A two-helix minibinder against a Streptomycetaceae EVE domain protein

The surface that the binder covers on this EVE domain-containing protein is made largely of loops. One runs through methionine, proline and a pair of glycines to an arginine. Beside it lie loops bearing asparagine, lysine and another glycine-proline turn, and farther along is a patch of strand with an exposed tryptophan. The binder, 66 residues long, lays both its helices across this surface. All structures and changes in binding described here are computed predictions, not experimental observations.

Target sequence: MRKRPGGEATAGWLLTCNPKTFDLESFRRSGRKLDSWRVSQLWGELATGDPFVLWLSGPRGGVVACGSLTGPARWEGTPNPAFWAEPPAPAHFVPLTVDRWLPTPLPARTIRAVPAFATATIVTMPGGRNPHRLSVTQWDHLTSMIDAID

Starting binder sequence: MSDFTAEEVEELIEILDDYMDEFQRTSSQEAIAADDDEEYDAFEDKFNALERALFKLQALLHELRQ

Folding the sequences together gives this model.
Amino acid sequence: MRKRPGGEATAGWLLTCNPKTFDLESFRRSGRKLDSWRVSQLWGELATGDPFVLWLSGPRGGVVACGSLTGPARWEGTPNPAFWAEPPAPAHFVPLTVDRWLPTPLPARTIRAVPAFATATIVTMPGGRNPHRLSVTQWDHLTSMIDAID
Amino acid sequence: MSDFTAEEVEELIEILDDYMDEFQRTSSQEAIAADDDEEYDAFEDKFNALERALFKLQALLHELRQ
């Protein structure tokens, strides 16, 4: 468990994917491996080994993958530009490995129903900027739900 | 746009960051509560436009500080 100065410990990260912005379905069908993701905040706090989940945004969204970060965020040109609706400018990207793609998403509505998530920014600001923090309690609930799928 | 200083771009980023946080907090809950696909899509389109602007400003700031 990693702890930040002056705040709650961050046990894991949530990275959002808006399917209108990045065509995740086509990317997955292409056979390419997802090995980084764009972040717009907190890039100095992301560290190798930190666990993450990938969240598909929208009313039918939820957790679609989990994995771990493989390095610090770096400023670089956008990888896989054909899958972005508009090729984005260079940005911070955090390198990662996806350990598991869920066969069916863990629905956002299921996660929102867990009281521990009432304070999570993915609930209070659901279209929000990457990354979102998850506390130890939130992460424990989330991993239990993911493990129950398979 | 090429006339902006790094300090001006940094202030614009702060203003946009603050607005996006408030916009998300208020408008996303209204869109979810409406249970209306068109209203949710309008929220997403506006958020996506703001996010595109944020990434462009961050890239401009990076260039100005090279």

Substitutions are always in the binder, and the residues they contact belong to the target. Each variant is made from the best design so far, initially the starting binder, and compared with it.

Variant 1. Arg25 to Gln, in the first helix, is predicted to leave binding about the same. Either side chain only grazes the target's Thr124 and Met125, so the positive charge seems to contribute little. Elsewhere, binder Met20 loses its packing on Arg129, and binder Phe55 on Val39. The starting design stays.

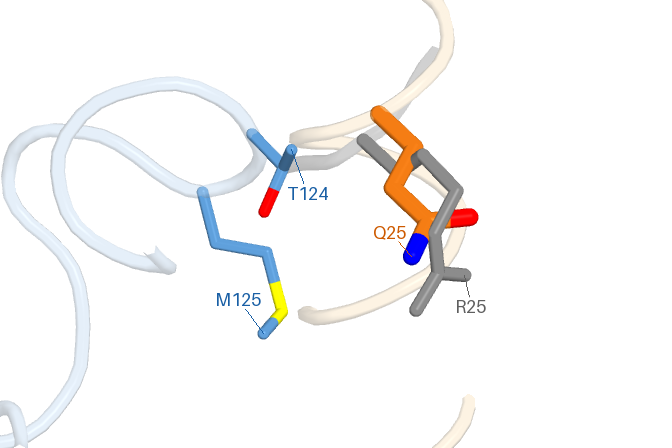
Arg25 to Gln beside target Thr124 and Met125, with the old side chain gray, the new one orange and target residues blue. In every panel, a dashed line is a polar contact in that particular model; some don't hold up in repeat predictions, and the text doesn't count them.

Variant 2. Glu44 to Leu, in the second helix, is predicted to boost binding. The glutamate merely brushes the target's Asn18, Lys20, Ser57 and Gly58, whereas leucine packs on Gly58. Glycine leaves its backbone exposed, and a nonpolar group can plausibly cover it without the cost of stripping water from a charge. Binder Gln24 and Asn48 gain hydrogen bonds to Gly127 and Thr21, respectively, although binder Met20 and Asp21 lose contacts with Arg129. This becomes the best design so far.

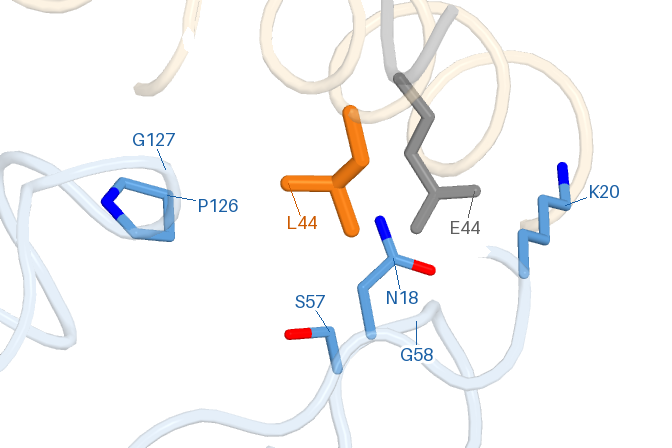
Glu44 to Leu, with target Asn18, Lys20, Ser57 and Gly58.

Variant 3. Leu44 to Ser is predicted to diminish binding. Serine forms a hydrogen bond to the target's Asn18 but gives up the packing on Gly58. Nonpolar coverage appears to be worth more here than a small polar contact, and leucine is retained.

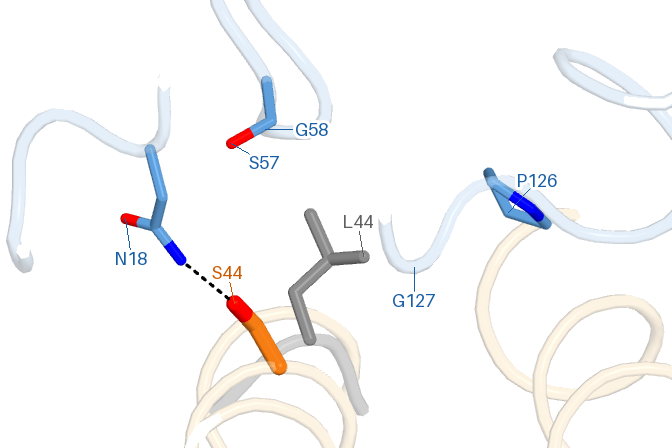
Leu44 to Ser, with target Asn18, Ser57 and Gly58.

Variant 4. With Ile32 to Val, in the first helix, predicted binding diminishes. Both residues pack on the target's Arg112, so the contacts offer no clear explanation, though valine is shorter by a carbon and may fit less closely. Isoleucine stays.

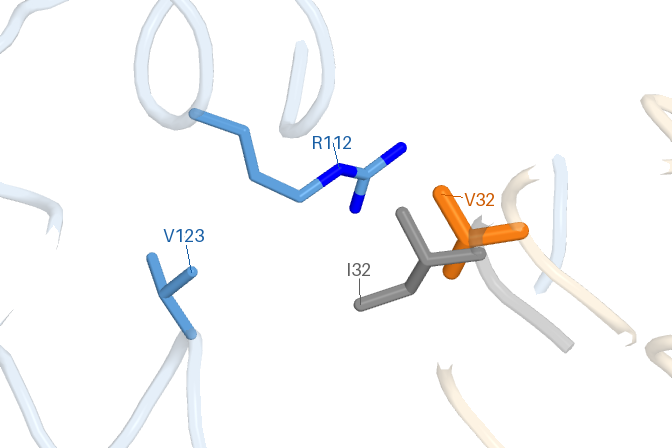
Ile32 to Val, with target Arg112 and Val123.

Variant 5. Asp35 to Asn and Phe55 to Gln are together predicted to diminish binding sharply. Before the change, Asp35, in the loop between the helices, forms a salt bridge with the target's Arg109, and Phe55 rests on Arg38, Val39, Ser40 and Ala91. The variant cannot be placed reliably on the target. Losing the broad aromatic contact is a plausible cause, but the substitutions are not tested apart. Neither is kept.

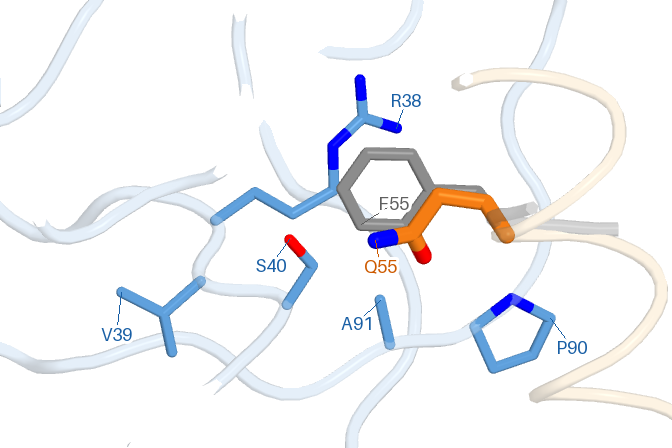
Phe55 to Gln, with target Arg38, Val39, Ser40 and Ala91.

Variant 6. Combining Leu44 to Ile, Phe47 to Tyr and Asn48 to Lys is predicted to diminish binding greatly. The original residues line the second helix, with Leu44 on the target's Gly58, Phe47 on Gly127 and Gly128, and Asn48 hydrogen-bonded to Thr21. No dependable bound arrangement emerges for the variant, so no single substitution can be blamed. All are discarded.

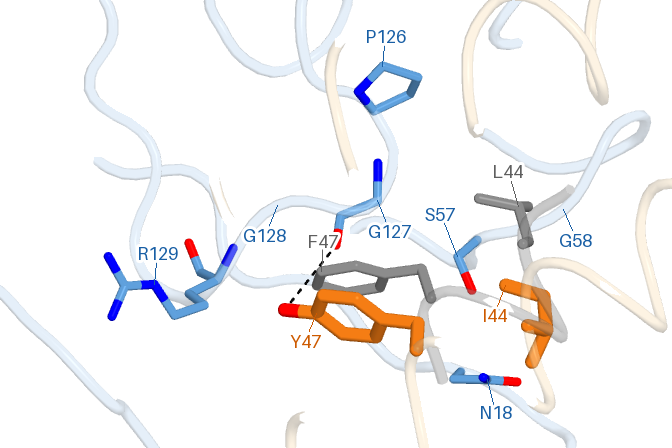
Phe47 to Tyr and Leu44 to Ile, with target Gly58, Gly127 and Gly128.

Variant 7. Gln24 to Ala with Glu51 to Asp makes no appreciable difference to predicted binding. Alanine still packs on the target's Met125 but loses glutamine's hydrogen bonds to the backbone of Gly127 and Gly128. Glu51 has no lasting contact, and aspartate only skims Ser40 and Arg129. The effects may be small or may cancel, and the pair is not adopted.

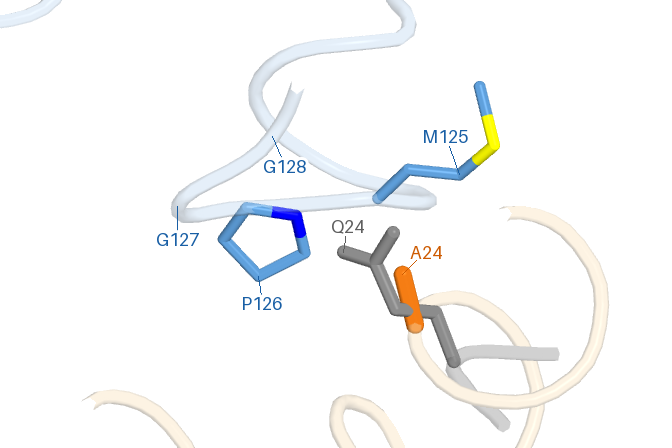
Gln24 to Ala, with target Met125, Gly127 and Gly128.

Variant 8. Asp37 to Pro, at the start of the second helix, is predicted to diminish binding. Proline preserves the packing on the target's Pro59, but it has no charge to sustain aspartate's salt bridges with Arg60 and Arg109. That loss may explain the result, along with lost packing of binder Asp17 on Arg129 and Gln24 on Gly127. Aspartate remains.

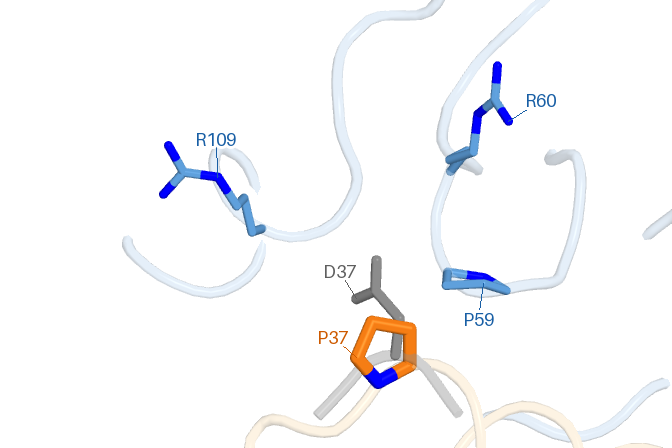
Asp37 to Pro, with target Pro59, Arg60 and Arg109.

Variant 9. Predicted binding diminishes when Gln29 to Asn, Asp37 to Glu and Phe47 to Leu are made together. Asn29 lacks glutamine's faint contact with the target's Val123 and Thr124. Glu37 keeps the charge yet misses the salt bridges to Arg60 and Arg109, which suggests that length matters too. Leu47 covers Gly127 but not Gly128. Any of these could contribute, and none is carried forward.

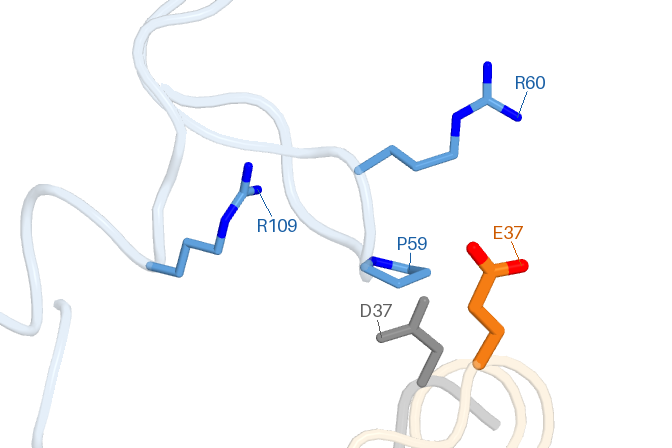
Asp37 to Glu, with target Pro59, Arg60 and Arg109.

Variant 10. Gln58 to Val, late in the second helix, is predicted to diminish binding severely. Glutamine packs on the target's Ser40 and hydrogen-bonds to its backbone, while valine, short and nonpolar, touches Trp75 instead. Binder Ser28 also loses a hydrogen bond to Thr124, and binder Phe55 its packing on Val39. The amide probably helps to seat this end of the helix, and it is retained.

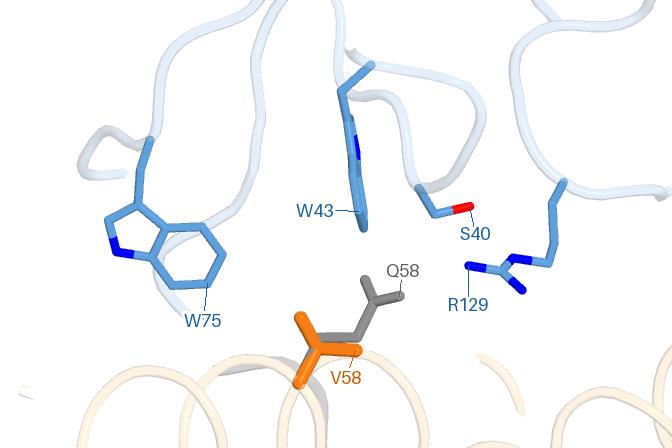
Gln58 to Val, with target Ser40, Trp43 and Trp75.

Variant 11. Gln24 to Ala, this time alone, is predicted to boost binding. Alanine again keeps the target's Met125 and gives up the hydrogen bonds to Gly127 and Gly128. Binder Met20 and Asp21 regain their contacts with Arg129, and binder Gln29 bonds to the backbone of Val123, though the binder's Ser28 and Asp41 lose polar contacts. The smaller side chain may let the helix settle better against the loop, a benefit that Asp51 apparently masks in variant 7. This is now the best design so far.

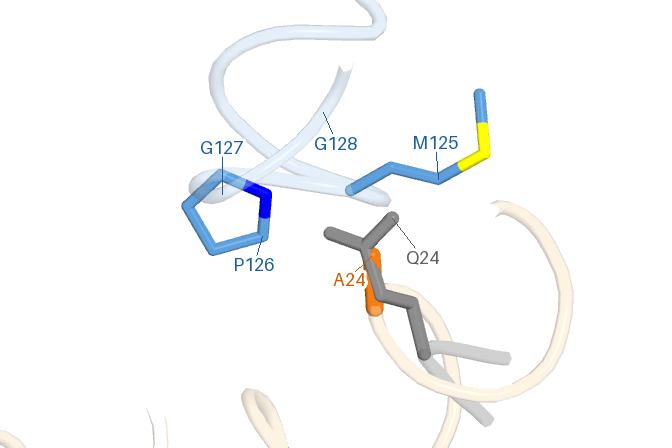
Gln24 to Ala, with target Met125, Pro126, Gly127 and Gly128.

Variant 12. Asp21 to Glu, Asp35 to Ala and Tyr40 to Leu are jointly predicted to diminish binding by a wide margin. Asp21 packs on the target's Met125 and pairs with Arg129, Asp35 pairs with Arg109, and Tyr40 lies over Gly58 and Pro59. None of the replacements keeps a stable contact. With losses spread over both helices and the loop, the cause cannot be narrowed down, and the variant is dropped.

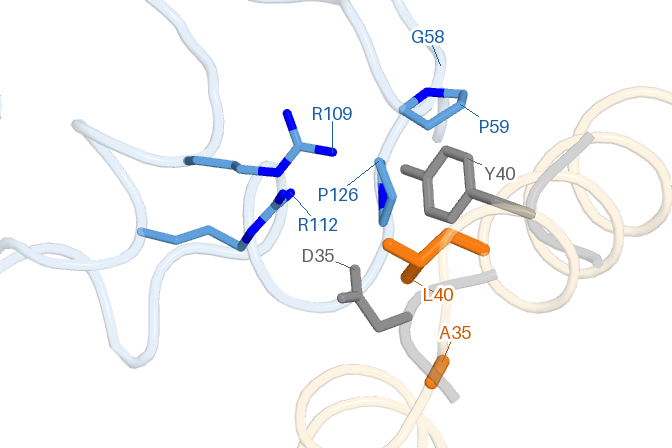
Tyr40 to Leu and Asp35 to Ala, with target Gly58, Pro59 and Arg109.

Variant 13. Asp17 to Glu with Asp35 to Gly is predicted to boost binding. Glu17, in the first helix, packs and forms a salt bridge with the target's Arg129 just as aspartate does. Gly35 forfeits the bridge to Arg109, which is evidently dispensable here. The contacts do not explain the gain, which might come from glutamate's greater helix preference or glycine's freedom in the loop. Both are carried forward.

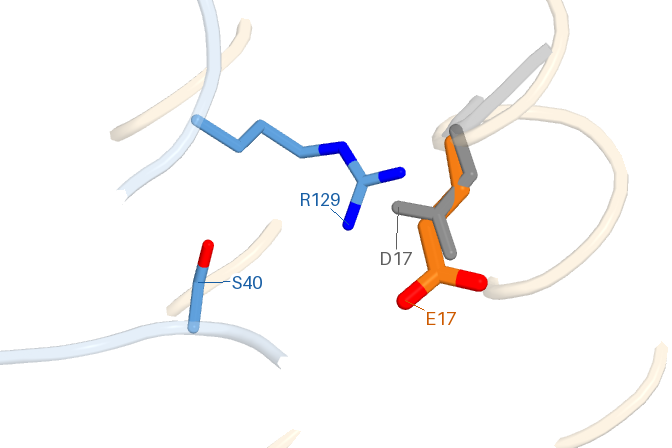
Asp17 to Glu, with target Ser40 and Arg129.

Variant 14. Together, Ser28 to Gly, Asp41 to Glu and Phe47 to Tyr are predicted to boost binding. Gly28 retains little of serine's packing on the target's Pro126, but binder Gln29 now packs on Thr124 and Pro126. Glu41 stays on Pro59 and reaches Lys20 for a salt bridge. Tyr47 keeps a ring over Gly127 and Gly128 and adds a hydrogen bond to the backbone of Arg129, presumably through its hydroxyl. The credit cannot be divided, and the trio enters the best design so far.

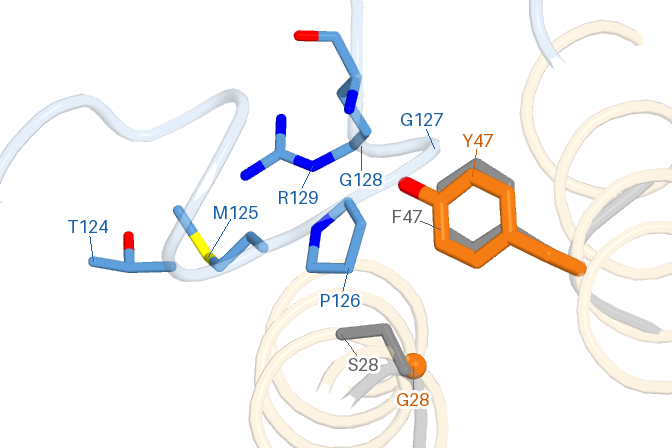
Phe47 to Tyr and Ser28 to Gly, with target Pro126, Gly127, Gly128 and Arg129.

Variant 15. Gln29 to Arg, Glu41 to Asn and Arg52 to Asn leave predicted binding essentially unchanged. Arg29 packs on the target's Thr124 and Pro126 without glutamine's hydrogen bond to the Thr124 backbone. Asn41 and Asn52 lose salt bridges to Lys20 and Glu86, respectively. Such pairs may add little because water competes for their charges. The variant is not adopted.

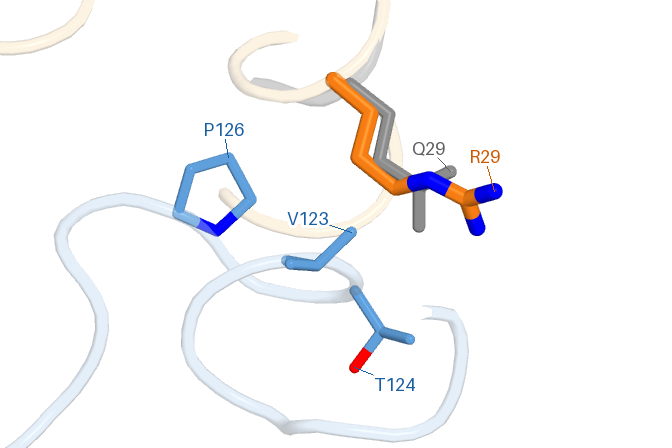
Gln29 to Arg, with target Val123, Thr124 and Pro126.

Variant 16. Met20 to Ile, Glu38 to Ala and Phe43 to Tyr are predicted neither to boost nor to diminish binding. Isoleucine packs on the target's Arg129 as methionine does, and position 38 stays clear of the target. Tyr43 exchanges packing on Pro126 for a hydrogen bond to its backbone, perhaps an even trade. None is kept.

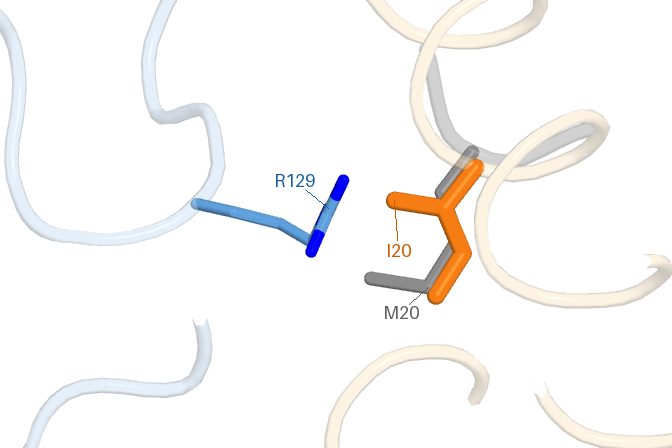
Met20 to Ile, with target Arg129.

Variant 17. With Leu12 to Met and Glu41 to Asn, predicted binding holds steady. Position 12 lies outside the interface with either residue. Asn41 still packs on the target's Pro59 but lacks the bridge to Lys20, again suggesting that this charge pair matters little. The best design so far stands.

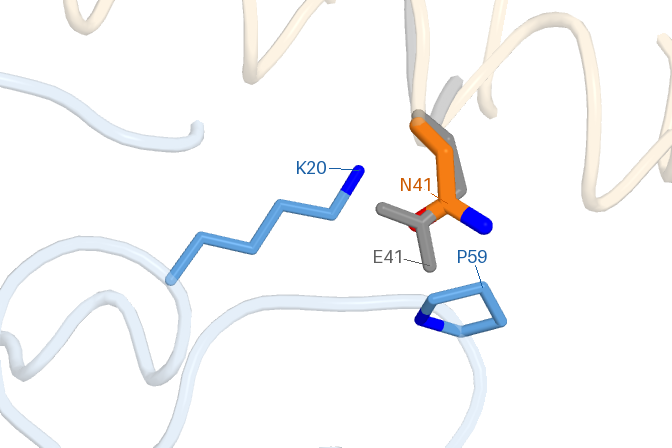
Glu41 to Asn, with target Lys20 and Pro59.

Variant 18. Ala24 to Ile, Gly28 to Tyr and Gln29 to Leu are predicted to diminish binding markedly. Ile24 extends from the target's Met125 to Pro126, and Tyr28 packs on Pro126, which glycine hardly reaches. However, Leu29 loses glutamine's hold on Thr124 and Pro126, and binder Ile32 and Phe43 come away from Pro126. The added bulk may crowd the loop out of its seat, although no substitution is isolated. All are set aside.

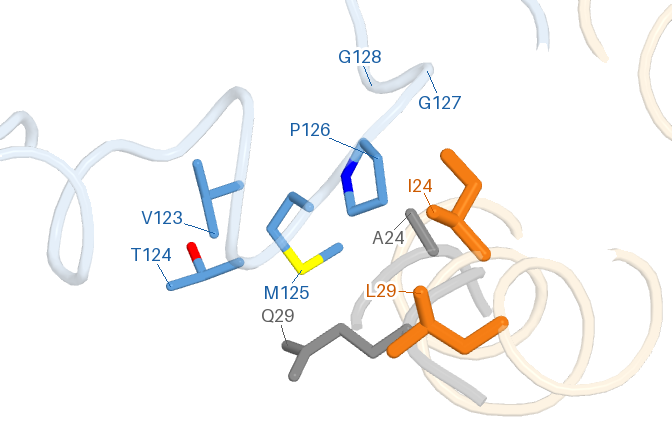
Ala24 to Ile and Gln29 to Leu, with target Thr124, Met125 and Pro126.

Variant 19. Gln29 to Arg alone is predicted to have no real effect on binding. Arginine keeps the packing on the target's Thr124 and Pro126 and loses the backbone hydrogen bond, so reach may matter more here than that bond. Glutamine stays.

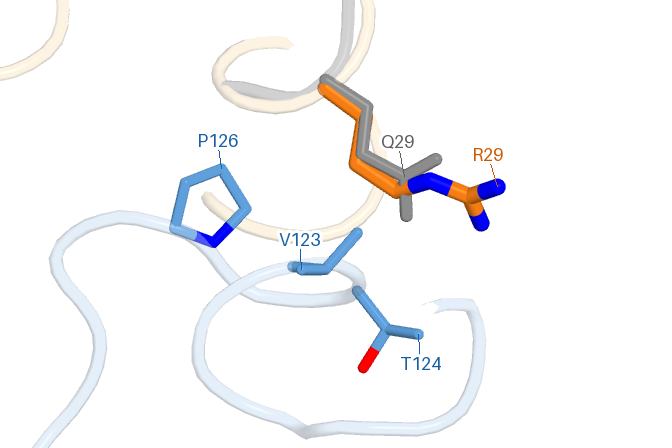
Gln29 to Arg, with target Val123, Thr124 and Pro126.

The best design overall is variant 14, which carries Glu17, Ala24, Gly28, Gly35, Glu41, Leu44 and Tyr47. It is predicted to bind far better than the starting design, and its interface is modelled with confidence.

Final binder sequence: MSDFTAEEVEELIEILEDYMDEFARTSGQEAIAAGDDEEYEAFLDKYNALERALFKLQALLHELRQ

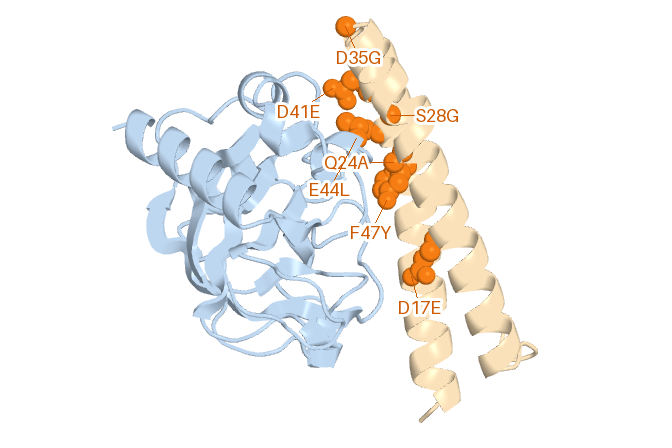
The final complex, with the target pale blue, the binder pale orange and the side chains that differ from the start as orange spheres.

The predictions favor a binder that fits closely around the target's loop from Thr124 to Arg129. On the first helix, this means acids at 17 and 21 facing Arg129, alanine at 24 against Met125, a long polar residue at 29, and isoleucine rather than valine at 32. On the second, they favor leucine at 44 beside Ser57 and Gly58, and glutamine at 58 for the Ser40 backbone. Aspartate is preferred at 37, although in the final model it only packs on Pro59. Aromatic rings at 40, 47 and 55 cover flat stretches of the target and look worth keeping, though each is changed only alongside other substitutions.

The salt bridges from binder positions 35, 41 and 52 appear expendable. The predictions disfavor serine or glutamate at 44, proline at 37, valine at 58, and bulky residues at 24 and 28 combined with leucine at 29.